A nanobody against a nucleotidyltransferase domain-containing protein from Hyphomicrobiales

The target surface covered by this nanobody combined a helix bearing aromatic and aliphatic side chains, strands carrying acidic residues and a tryptophan, and a polar loop beside a further helical stretch. Every structure and outcome here was computed by a model, and none was measured in an assay.

Target sequence: MSASKASTADLYAPPDDVAVNQAIEEYARAVREVYGPRVKGVYLFGSRARGDHTPASDADIAVVLDDGNWRNWTEIKRLTDIAYDLLVETGADVEAWPVRVSEWKDPACHQNPDLVRRMQRDQRPVGSQDG

Starting nanobody: QVQLQESGGGLVQAGGSLRLSCAASGRTEDIKMTAWFRQTPGKEREFVAAIKLRDGIPLYADSVKGRLTISRGNAKNTVSLQMNVLKPDDTAVYYCAARSRDEGPGDLYWGQGTQVTVSS

Backbone model:
């Protein structure tokens, strides 16, 4: 019994941690379906990985991709499109970041090394890591 | 539901600097990311830089090589692009774009654009 826009827009509560964790696993599966063997890792980081989040916190995801010929904006857009479907279905707000595997292995090579270092410090693997 | 307005474009000599600004209005609380693109005639829009608004983390195209800096602006709901050591090749229309959490996949809000012209 899907409510009209008027009845649901004002009553949203954030999903609980179990629902968010399920959405994160579904996100990783969907990313691997889209990218196939290009995915070298999918990691949760940030407050939810550290456990200091609130119910409204985003789920921050690092998507480590082979070094191949790709552009940051293209992959952010594609990863965001995948995340939107989860947001609509579950309420979980996934925020994804593509990272080249060479830059994951050597953060100094990334344009924002401190970001990659934080990702690695916090990281928890999600979904299958077999690429 | 989101409107974007660029400002700060103009004519500048090579080696000079410009600061572009993008002011957002409407449902600004839902904006997750603001980006700058540029376009020269006959080419597709080229990504320049983006910033995640929650934490201010920037992302840059490789082609800008540390000459451009995106940041949250001083005024509420603004994003700035500081452009240094400008070259004639930086001549383009610069567009602000925004990604909102409540819009569908692939949808961006776009500004009208501001012309940047770098003369030799």
């Amino acid at each position: 019994m899907s409510a009209s826009k008027a009845s649901t827009a004002d009553l949203y509560a954030p999903p609980d941690d179990v629902a968010v964790n399920q959405a994160i696993e579904e996100y990783a599966r969907a990313v691997r379906e889209v990218y196939g063997p290009r995915v070298k890792g999918v990691y949760l980081f940030g407050s939810r990985a550290r456990g200091d989040h609130t119910p409204a916190s985003d789920a921050d995801i690092a998507v480590v991709l082979d070094d191949g010929n790709w552009r940051n904006w293209t992959e952010i857009k594609r990863l965001t499109d995948i995340a939107y479907d989860l947001l609509v279905e579950t309420g979980a707000d996934v925020e994804a970041w593509p990272v080249r595997v060479s830059e994951w292995k050597d953060p100094a090579c990334h344009q924002n090394p401190d970001l990659v270092r934080r990702m690695q410090r916090d990281q928890r693997p999600v979904g299958s890591q077999d690429g | 539901q989101v409107q974007l307005q660029e400002s700060g474009g103009g004519l500048v000599q090579a080696g000079g600097s410009l600061r572009l600004s993008c002011a957002a209005s409407g449902r600004t609380e839902d904006i997750k990311m603001t980006a700058w693109f540029r376009q020269t005639p006959g080419k597709e829009r080229e990504f320049v830089a983006a910033i995640k608004l929650r934490d201010g983390i920037p992302l840059y195209a490789d082609s800008v090589k540390g000459r451009l800096t995106i940041s949250r602006g001083n005024a509420k709901n603004t994003v700035s692009l500081q452009m240094n050591v400008l070259k004639p090749d930086d001549t383009a229309v610069y567009y602000c774009a925004a990604r909102s959490r409540d819009e569908g996949p692939g949808d961006l809000y776009w500004g009208q654009g501001t012309q940047v012209t770098v003369s030799s």

Numbering runs sequentially along each chain and follows no antibody scheme. Each variant was compared with its parent, the best design up to that point. Mutations always refer to the binder.

The first variant combined E103F and G104A in CDR3, where Glu103 and Gly104 only grazed the target's Tyr84. With these mutations, predicted binding held about steady, and the parent was kept. Ala104 packed against Tyr84, while Phe103 still only brushed it. Elsewhere the binder gained salt bridges but lost some packing and a backbone hydrogen bond, so the changes may have cancelled.

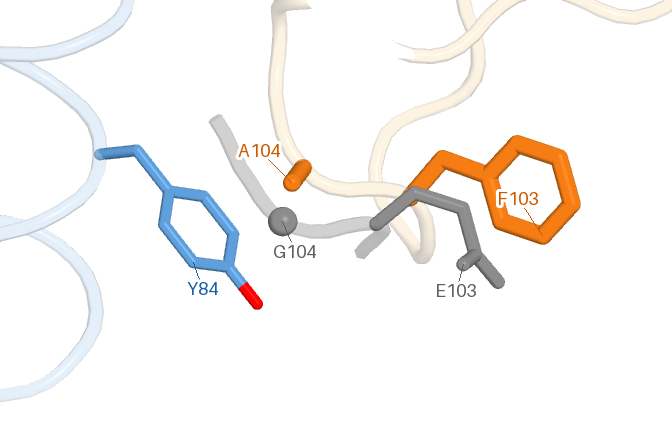
E103F and G104A beside the target's Tyr84, with old side chains in gray, new ones in orange and target residues in blue. Only one of the repeated predictions is pictured each time, with dashes for its possible hydrogen bonds; the description keeps to bonds found in a majority of the models.

R99I changed a CDR3 arginine that lay against the target's Thr80. The predicted change in binding was a large increase, and this variant became the parent. Ile99 packed against the target's Trp73 and Lys77, and the binder's Lys32 and Pro58 gained hydrogen bonds to Val94 and Asn112 of the target. A compact hydrophobic side chain probably suited the indole ring and the aliphatic stem of the lysine, while also removing a positive charge from beside Lys77.

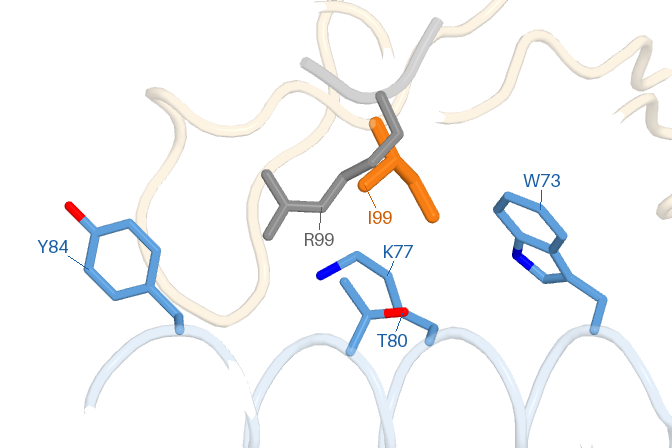
R99I with the target's Trp73, Lys77, Thr80 and Tyr84.

G104W replaced the CDR3 glycine at the fringe of the target's Tyr84. When it was introduced, the model predicted looser binding, and the parent stayed. Trp104 did pack against Tyr84, but the binder's Leu108 left Lys77 and its Pro58 lost the bond to Asn112. Accommodating so large a ring may have disturbed more useful contacts.

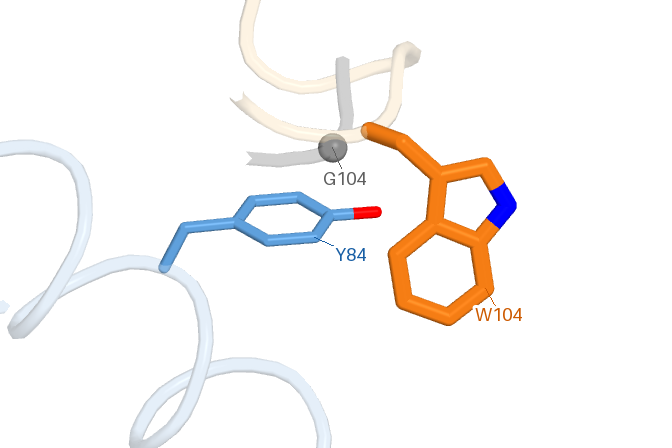
G104W beside the target's Tyr84.

The next variant paired K32N in CDR1 with I57L in CDR2. Lys32 had formed salt bridges with the target's Asp93 and Glu95 and a hydrogen bond to the Val94 backbone, while Ile57 had packed against Trp97 and Leu115. As a result of the pair, predicted affinity decreased, and neither was kept. Leu57 retained both partners, but Asn32 hardly reached Glu95. Losing a long, positive side chain at an acidic patch was a plausible cause, although this variant could not separate the two mutations.

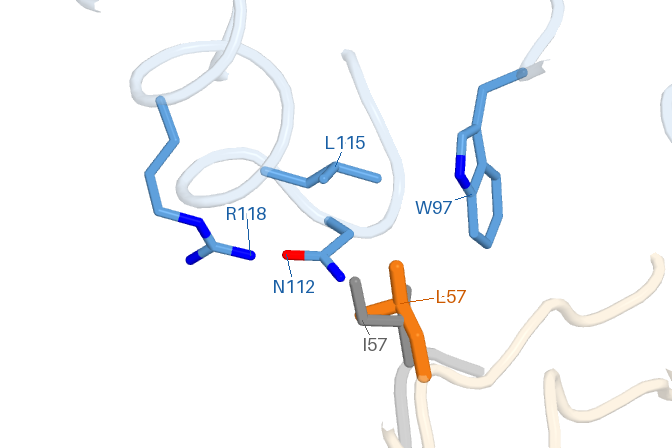
I57L with the target's Trp97, Asn112, Leu115 and Arg118.

R54Y altered a CDR2 arginine that lay against the target's Asp58 and formed a salt bridge with it. Adding this mutation was predicted to make binding weaker, so it was dropped. Tyr54 found no lasting contact, and the hydrogen bonds to the target's Val94 and Asn112 also disappeared. A neutral ring presumably could not replace the arginine's attraction to a carboxylate.

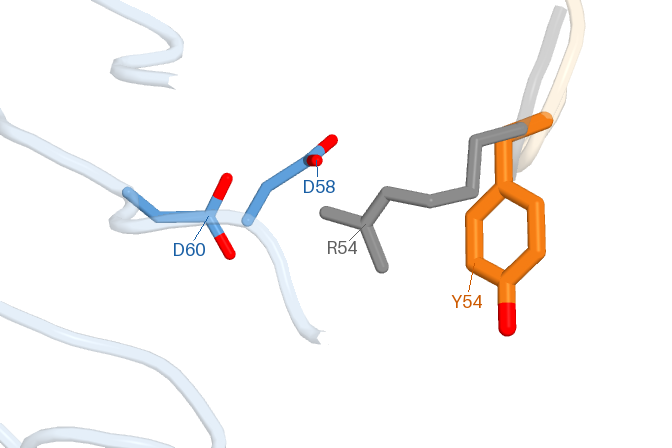
R54Y near the target's Asp58 and Asp60.

A35M lengthened a CDR1 alanine that packed against the target's Trp73. Under this mutation, computed affinity moved downward, and the parent was retained. Met35 still touched Trp73, but the binder's Ala50 no longer did, and the bond to the target's Asn112 was lost. The space around the indole probably left little room for a longer side chain.

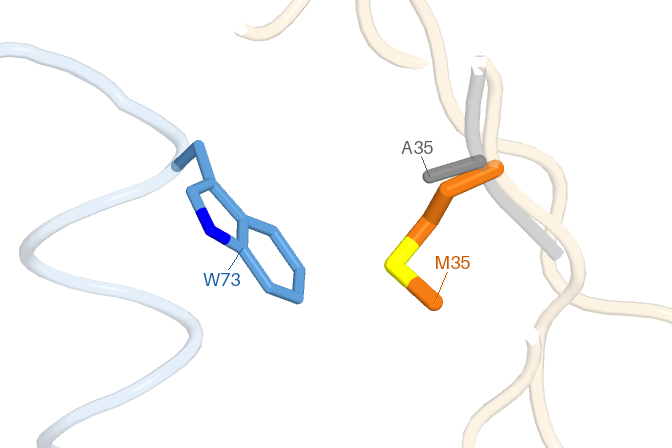
A35M against the target's Trp73.

D102T changed a CDR3 aspartate with no consistent target contact. With this mutation, predicted binding stayed about level, and the parent remained. Thr102 just grazed the target's Tyr84, while the binder's Lys52 exchanged its salt bridge with Asp60 for a hydrogen bond to the Ala96 backbone. Position 102 seemed too peripheral for this swap to matter much.

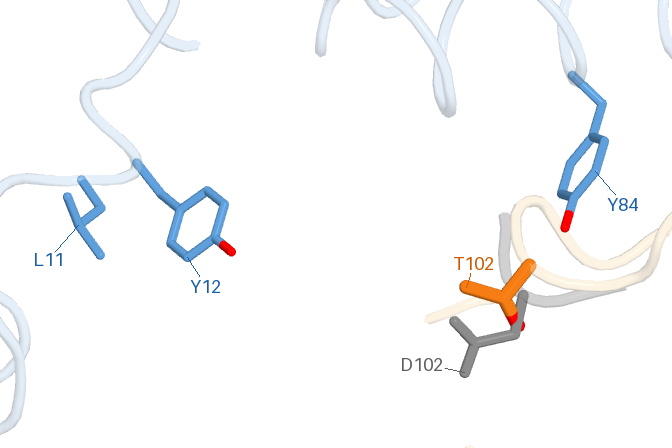
D102T with the target's Leu11, Tyr12 and Tyr84.

L59I in CDR2 came together with G104N in CDR3. Leu59 had packed against the target's Asn72 and Ile76, and Gly104 had skimmed Tyr84. The predicted change in binding was close to none, and neither mutation was carried forward. Ile59 kept only Ile76, and Asn104 remained at the edge of Tyr84. New contacts from the binder's Tyr60 to Asn72 and Gln111 may have offset losses elsewhere, which included the bond to Asn112.

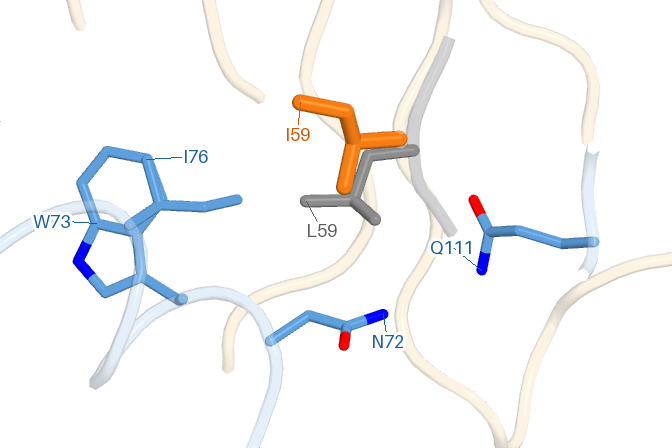
L59I with the target's Asn72, Trp73, Ile76 and Gln111.

G106F replaced a CDR3 glycine whose backbone hydrogen-bonded to the target's Asp81. When it was introduced, predicted binding became far looser, and the parent stood. Phe106 packed against the target's Thr80, but the bond to Asp81 vanished, along with those to Val94 and Asn112. Glycine probably let the loop approach the helix more closely, or bend more sharply, than phenylalanine allowed.

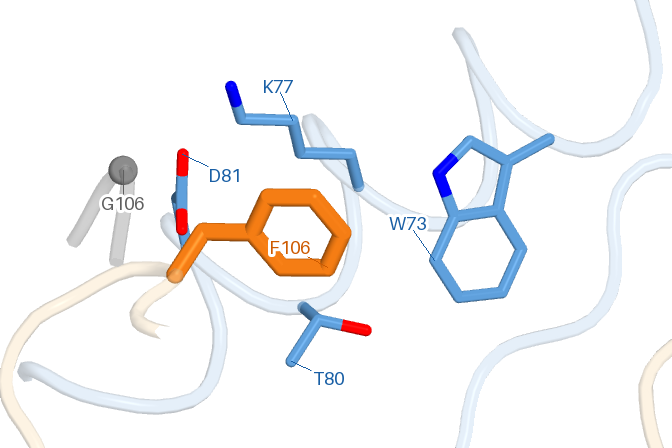
G106F with the target's Trp73, Lys77, Thr80 and Asp81.

R101H and L108E were made together in CDR3. Arg101 had packed against the target's Leu87 and formed a salt bridge with Asp93, while Leu108 had rested on Trp73 and Lys77. As a result of these mutations, predicted affinity increased, and the variant became the parent. His101 packed against Thr80 and Tyr84 and hydrogen-bonded to the Thr80 backbone. Glu108 hydrogen-bonded to Trp73 and stayed against Lys77. Meanwhile the binder's Arg54 picked up a salt bridge with Asp93, and its Phe47 shifted from Trp73 to Gln111. Histidine may have fitted the helix better, and glutamate may have suited the indole NH and nearby positive charge, but their contributions were not separated.

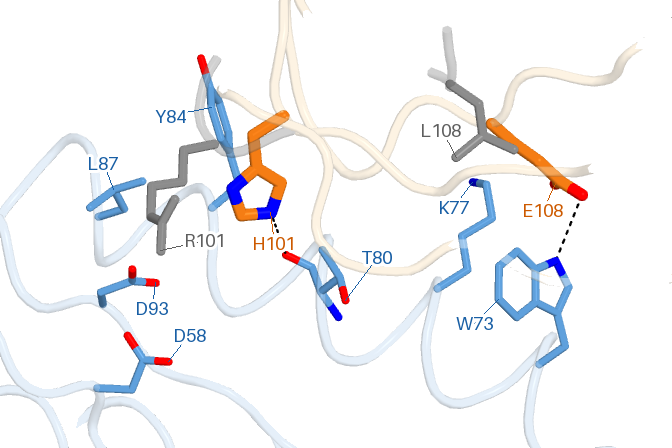
R101H and L108E with target residues including Trp73, Lys77, Thr80, Tyr84 and Asp93.

I57Y put an aromatic ring in CDR2, where isoleucine packed against the target's Trp97 and Leu115. Adding it was predicted to make binding much weaker, and it was discarded. Tyr57 kept both partners and even packed against and hydrogen-bonded to Arg118. However, the target's Gln111 lost its contact with the binder's Phe47 and its backbone-to-backbone hydrogen bond with Tyr60. The changed shape probably displaced the binder from that loop, at a cost the new contacts did not repay.

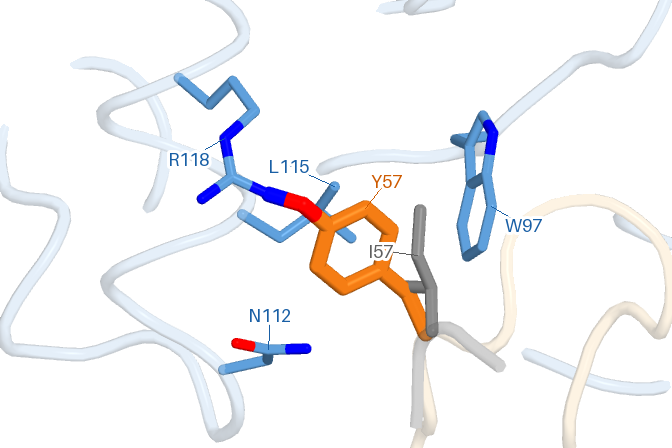
I57Y with the target's Trp97, Asn112, Leu115 and Arg118.

I57L was then tried alone, replacing the same isoleucine against the target's Trp97 and Leu115. Under this mutation, computed affinity moved sharply downward, so the parent was kept. Leu57 touched only Trp97, and the binder's Phe47, Leu59 and Tyr60 all lost contacts with Gln111. Leucine is the same size as isoleucine but branches farther from the backbone, which suggested that shape mattered here. It also meant that the earlier loss with K32N and I57L could not simply be blamed on position 32.

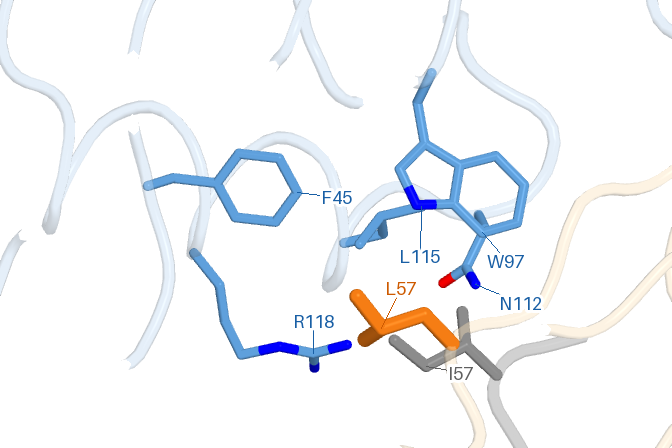
I57L with the target's Phe45, Trp97, Asn112, Leu115 and Arg118.

G104E placed a charge on the CDR3 position that lightly touched the target's Tyr84. With this mutation, predicted binding held roughly steady, and the parent was unchanged. Glu104 made no stable contact, and the binder's His101 lost its interactions with Thr80 at little apparent cost. The glutamate probably faced solvent, consistent with a site that had tolerated alanine and asparagine in paired mutations, though not tryptophan.

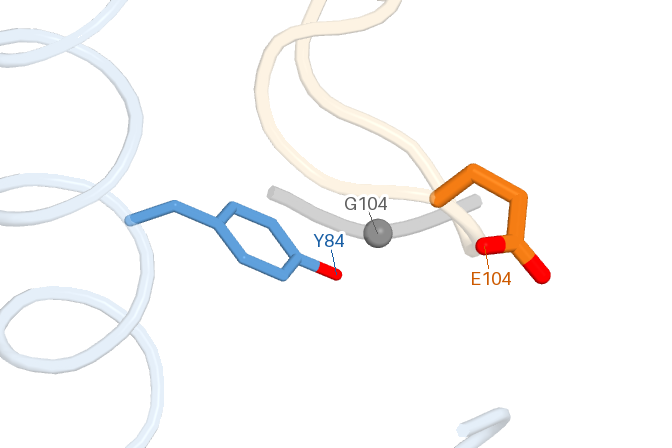
G104E near the target's Tyr84.

I99G removed the CDR3 side chain that by then packed against the target's Trp73, Lys77 and Thr80. The predicted change in binding was a large decrease, and the mutation was not kept. Gly99 had no steady partner, and the whole binder shifted, with its Phe47 returning from Gln111 to Trp73 and its Arg54 losing Asp93. Together with R99I, this suggested that isoleucine's packing against the helix helped fix the binder's position.

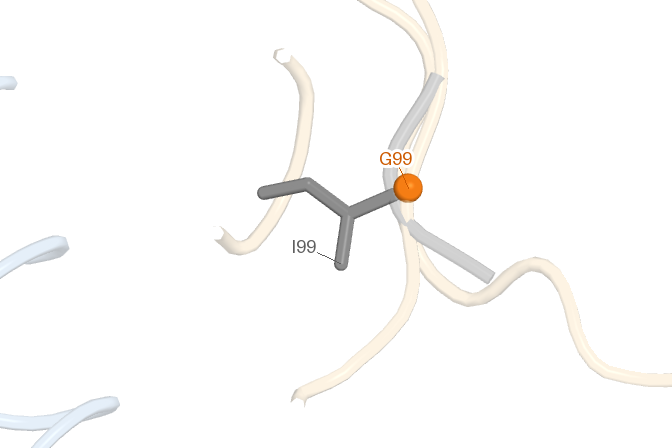
I99G, with the old binder laid onto the new pose and no target residue close enough to be drawn.

I57F again changed the CDR2 isoleucine that sat on the target's Trp97 and Leu115. When it was introduced, the model predicted much looser binding, and the parent was retained. Phe57 kept those contacts and reached Arg118, but the binder's Phe47, Leu59 and Tyr60 lost contacts with Gln111. Tyrosine, leucine and phenylalanine had each disrupted that loop contact in this parent, pointing to a need for isoleucine's compact, beta-branched shape.

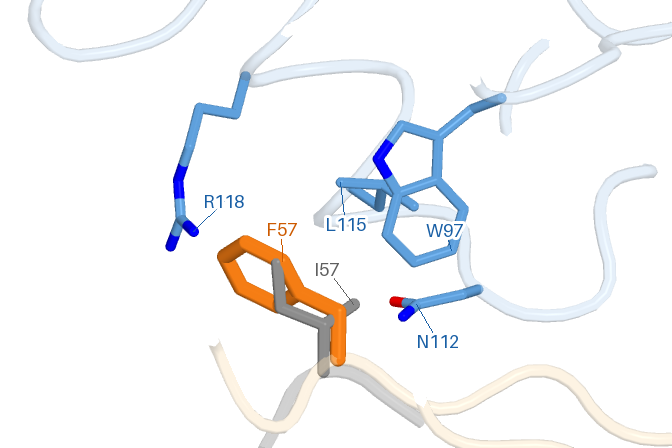
I57F with the target's Trp97, Asn112, Leu115 and Arg118.

A35R in CDR1 was combined with I99L in CDR3. Both original residues packed against the target's Trp73, and Ile99 also touched Lys77 and Thr80. As a result of the pair, predicted affinity decreased steeply, and both were dropped. The model could not place this variant with confidence, so no new contacts could be assigned. A long, charged arginine may have crowded a site where methionine had already fared poorly, but leucine at 99 could also have contributed.

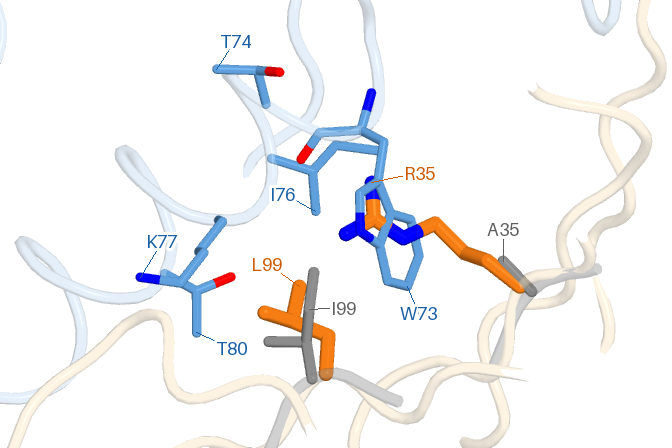
A35R and I99L laid onto the parent's pose, with the target's Trp73, Thr74, Ile76, Lys77 and Thr80.

K52R changed a CDR2 lysine that formed salt bridges with the target's Asp58 and Asp60 and packed against Glu95 and Trp97. Adding this mutation was predicted to make binding tighter, and it was carried forward. Arg52 kept the packing and bridged Asp60 and Glu95. The binder's Arg54 gained bridges to the same pair, giving up Asp93 and a bond to the Ala56 backbone. Arginine's broad guanidinium group probably engaged the clustered carboxylates better than lysine's single amine.

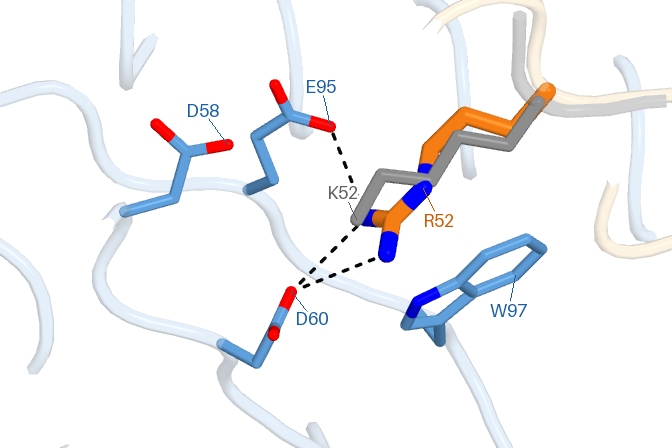
K52R with the target's Asp58, Asp60, Glu95 and Trp97.

The best design overall carried K52R, R99I, R101H and L108E. It had a confidently modelled interface and was predicted to bind far better than the starting nanobody.

Final nanobody: QVQLQESGGGLVQAGGSLRLSCAASGRTEDIKMTAWFRQTPGKEREFVAAIRLRDGIPLYADSVKGRLTISRGNAKNTVSLQMNVLKPDDTAVYYCAAISHDEGPGDEYWGQGTQVTVSS

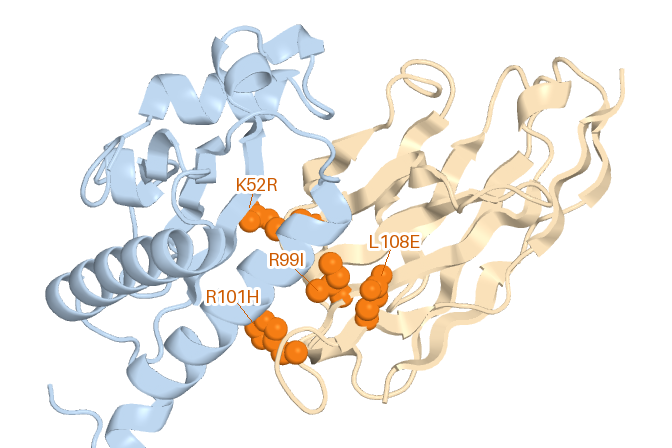
The final complex, with the target in pale blue, the binder in pale orange and side chains that differ from the start as orange spheres.

On the target's helix around Trp73, Ile76, Lys77 and Thr80, the predictions favored close, compact packing: isoleucine at binder position 99, a small alanine at 35 and glycine at 106. His101 and Glu108 were favored as a pair, combining packing with a hydrogen bond to Trp73. At the acidic patch of Asp58, Asp60, Asp93 and Glu95, they favored positive side chains, with arginine at binder positions 52 and 54. The binder's Lys32 also bridged this patch, though it was never changed alone. Against the target's Trp97 and Leu115, they favored isoleucine at 57, which appeared to preserve the backbone pairing of the binder's Tyr60 with the target's Gln111.

The predictions disfavored bulky residues at binder positions 35, 104 and 106, leucine or aromatic rings at 57, a neutral ring at 54 and an empty site at 99. Other changes at 102 to 104 offered little. Above all, they favored side chains that fitted the existing pose, since a new local contact often came at the expense of others across the interface.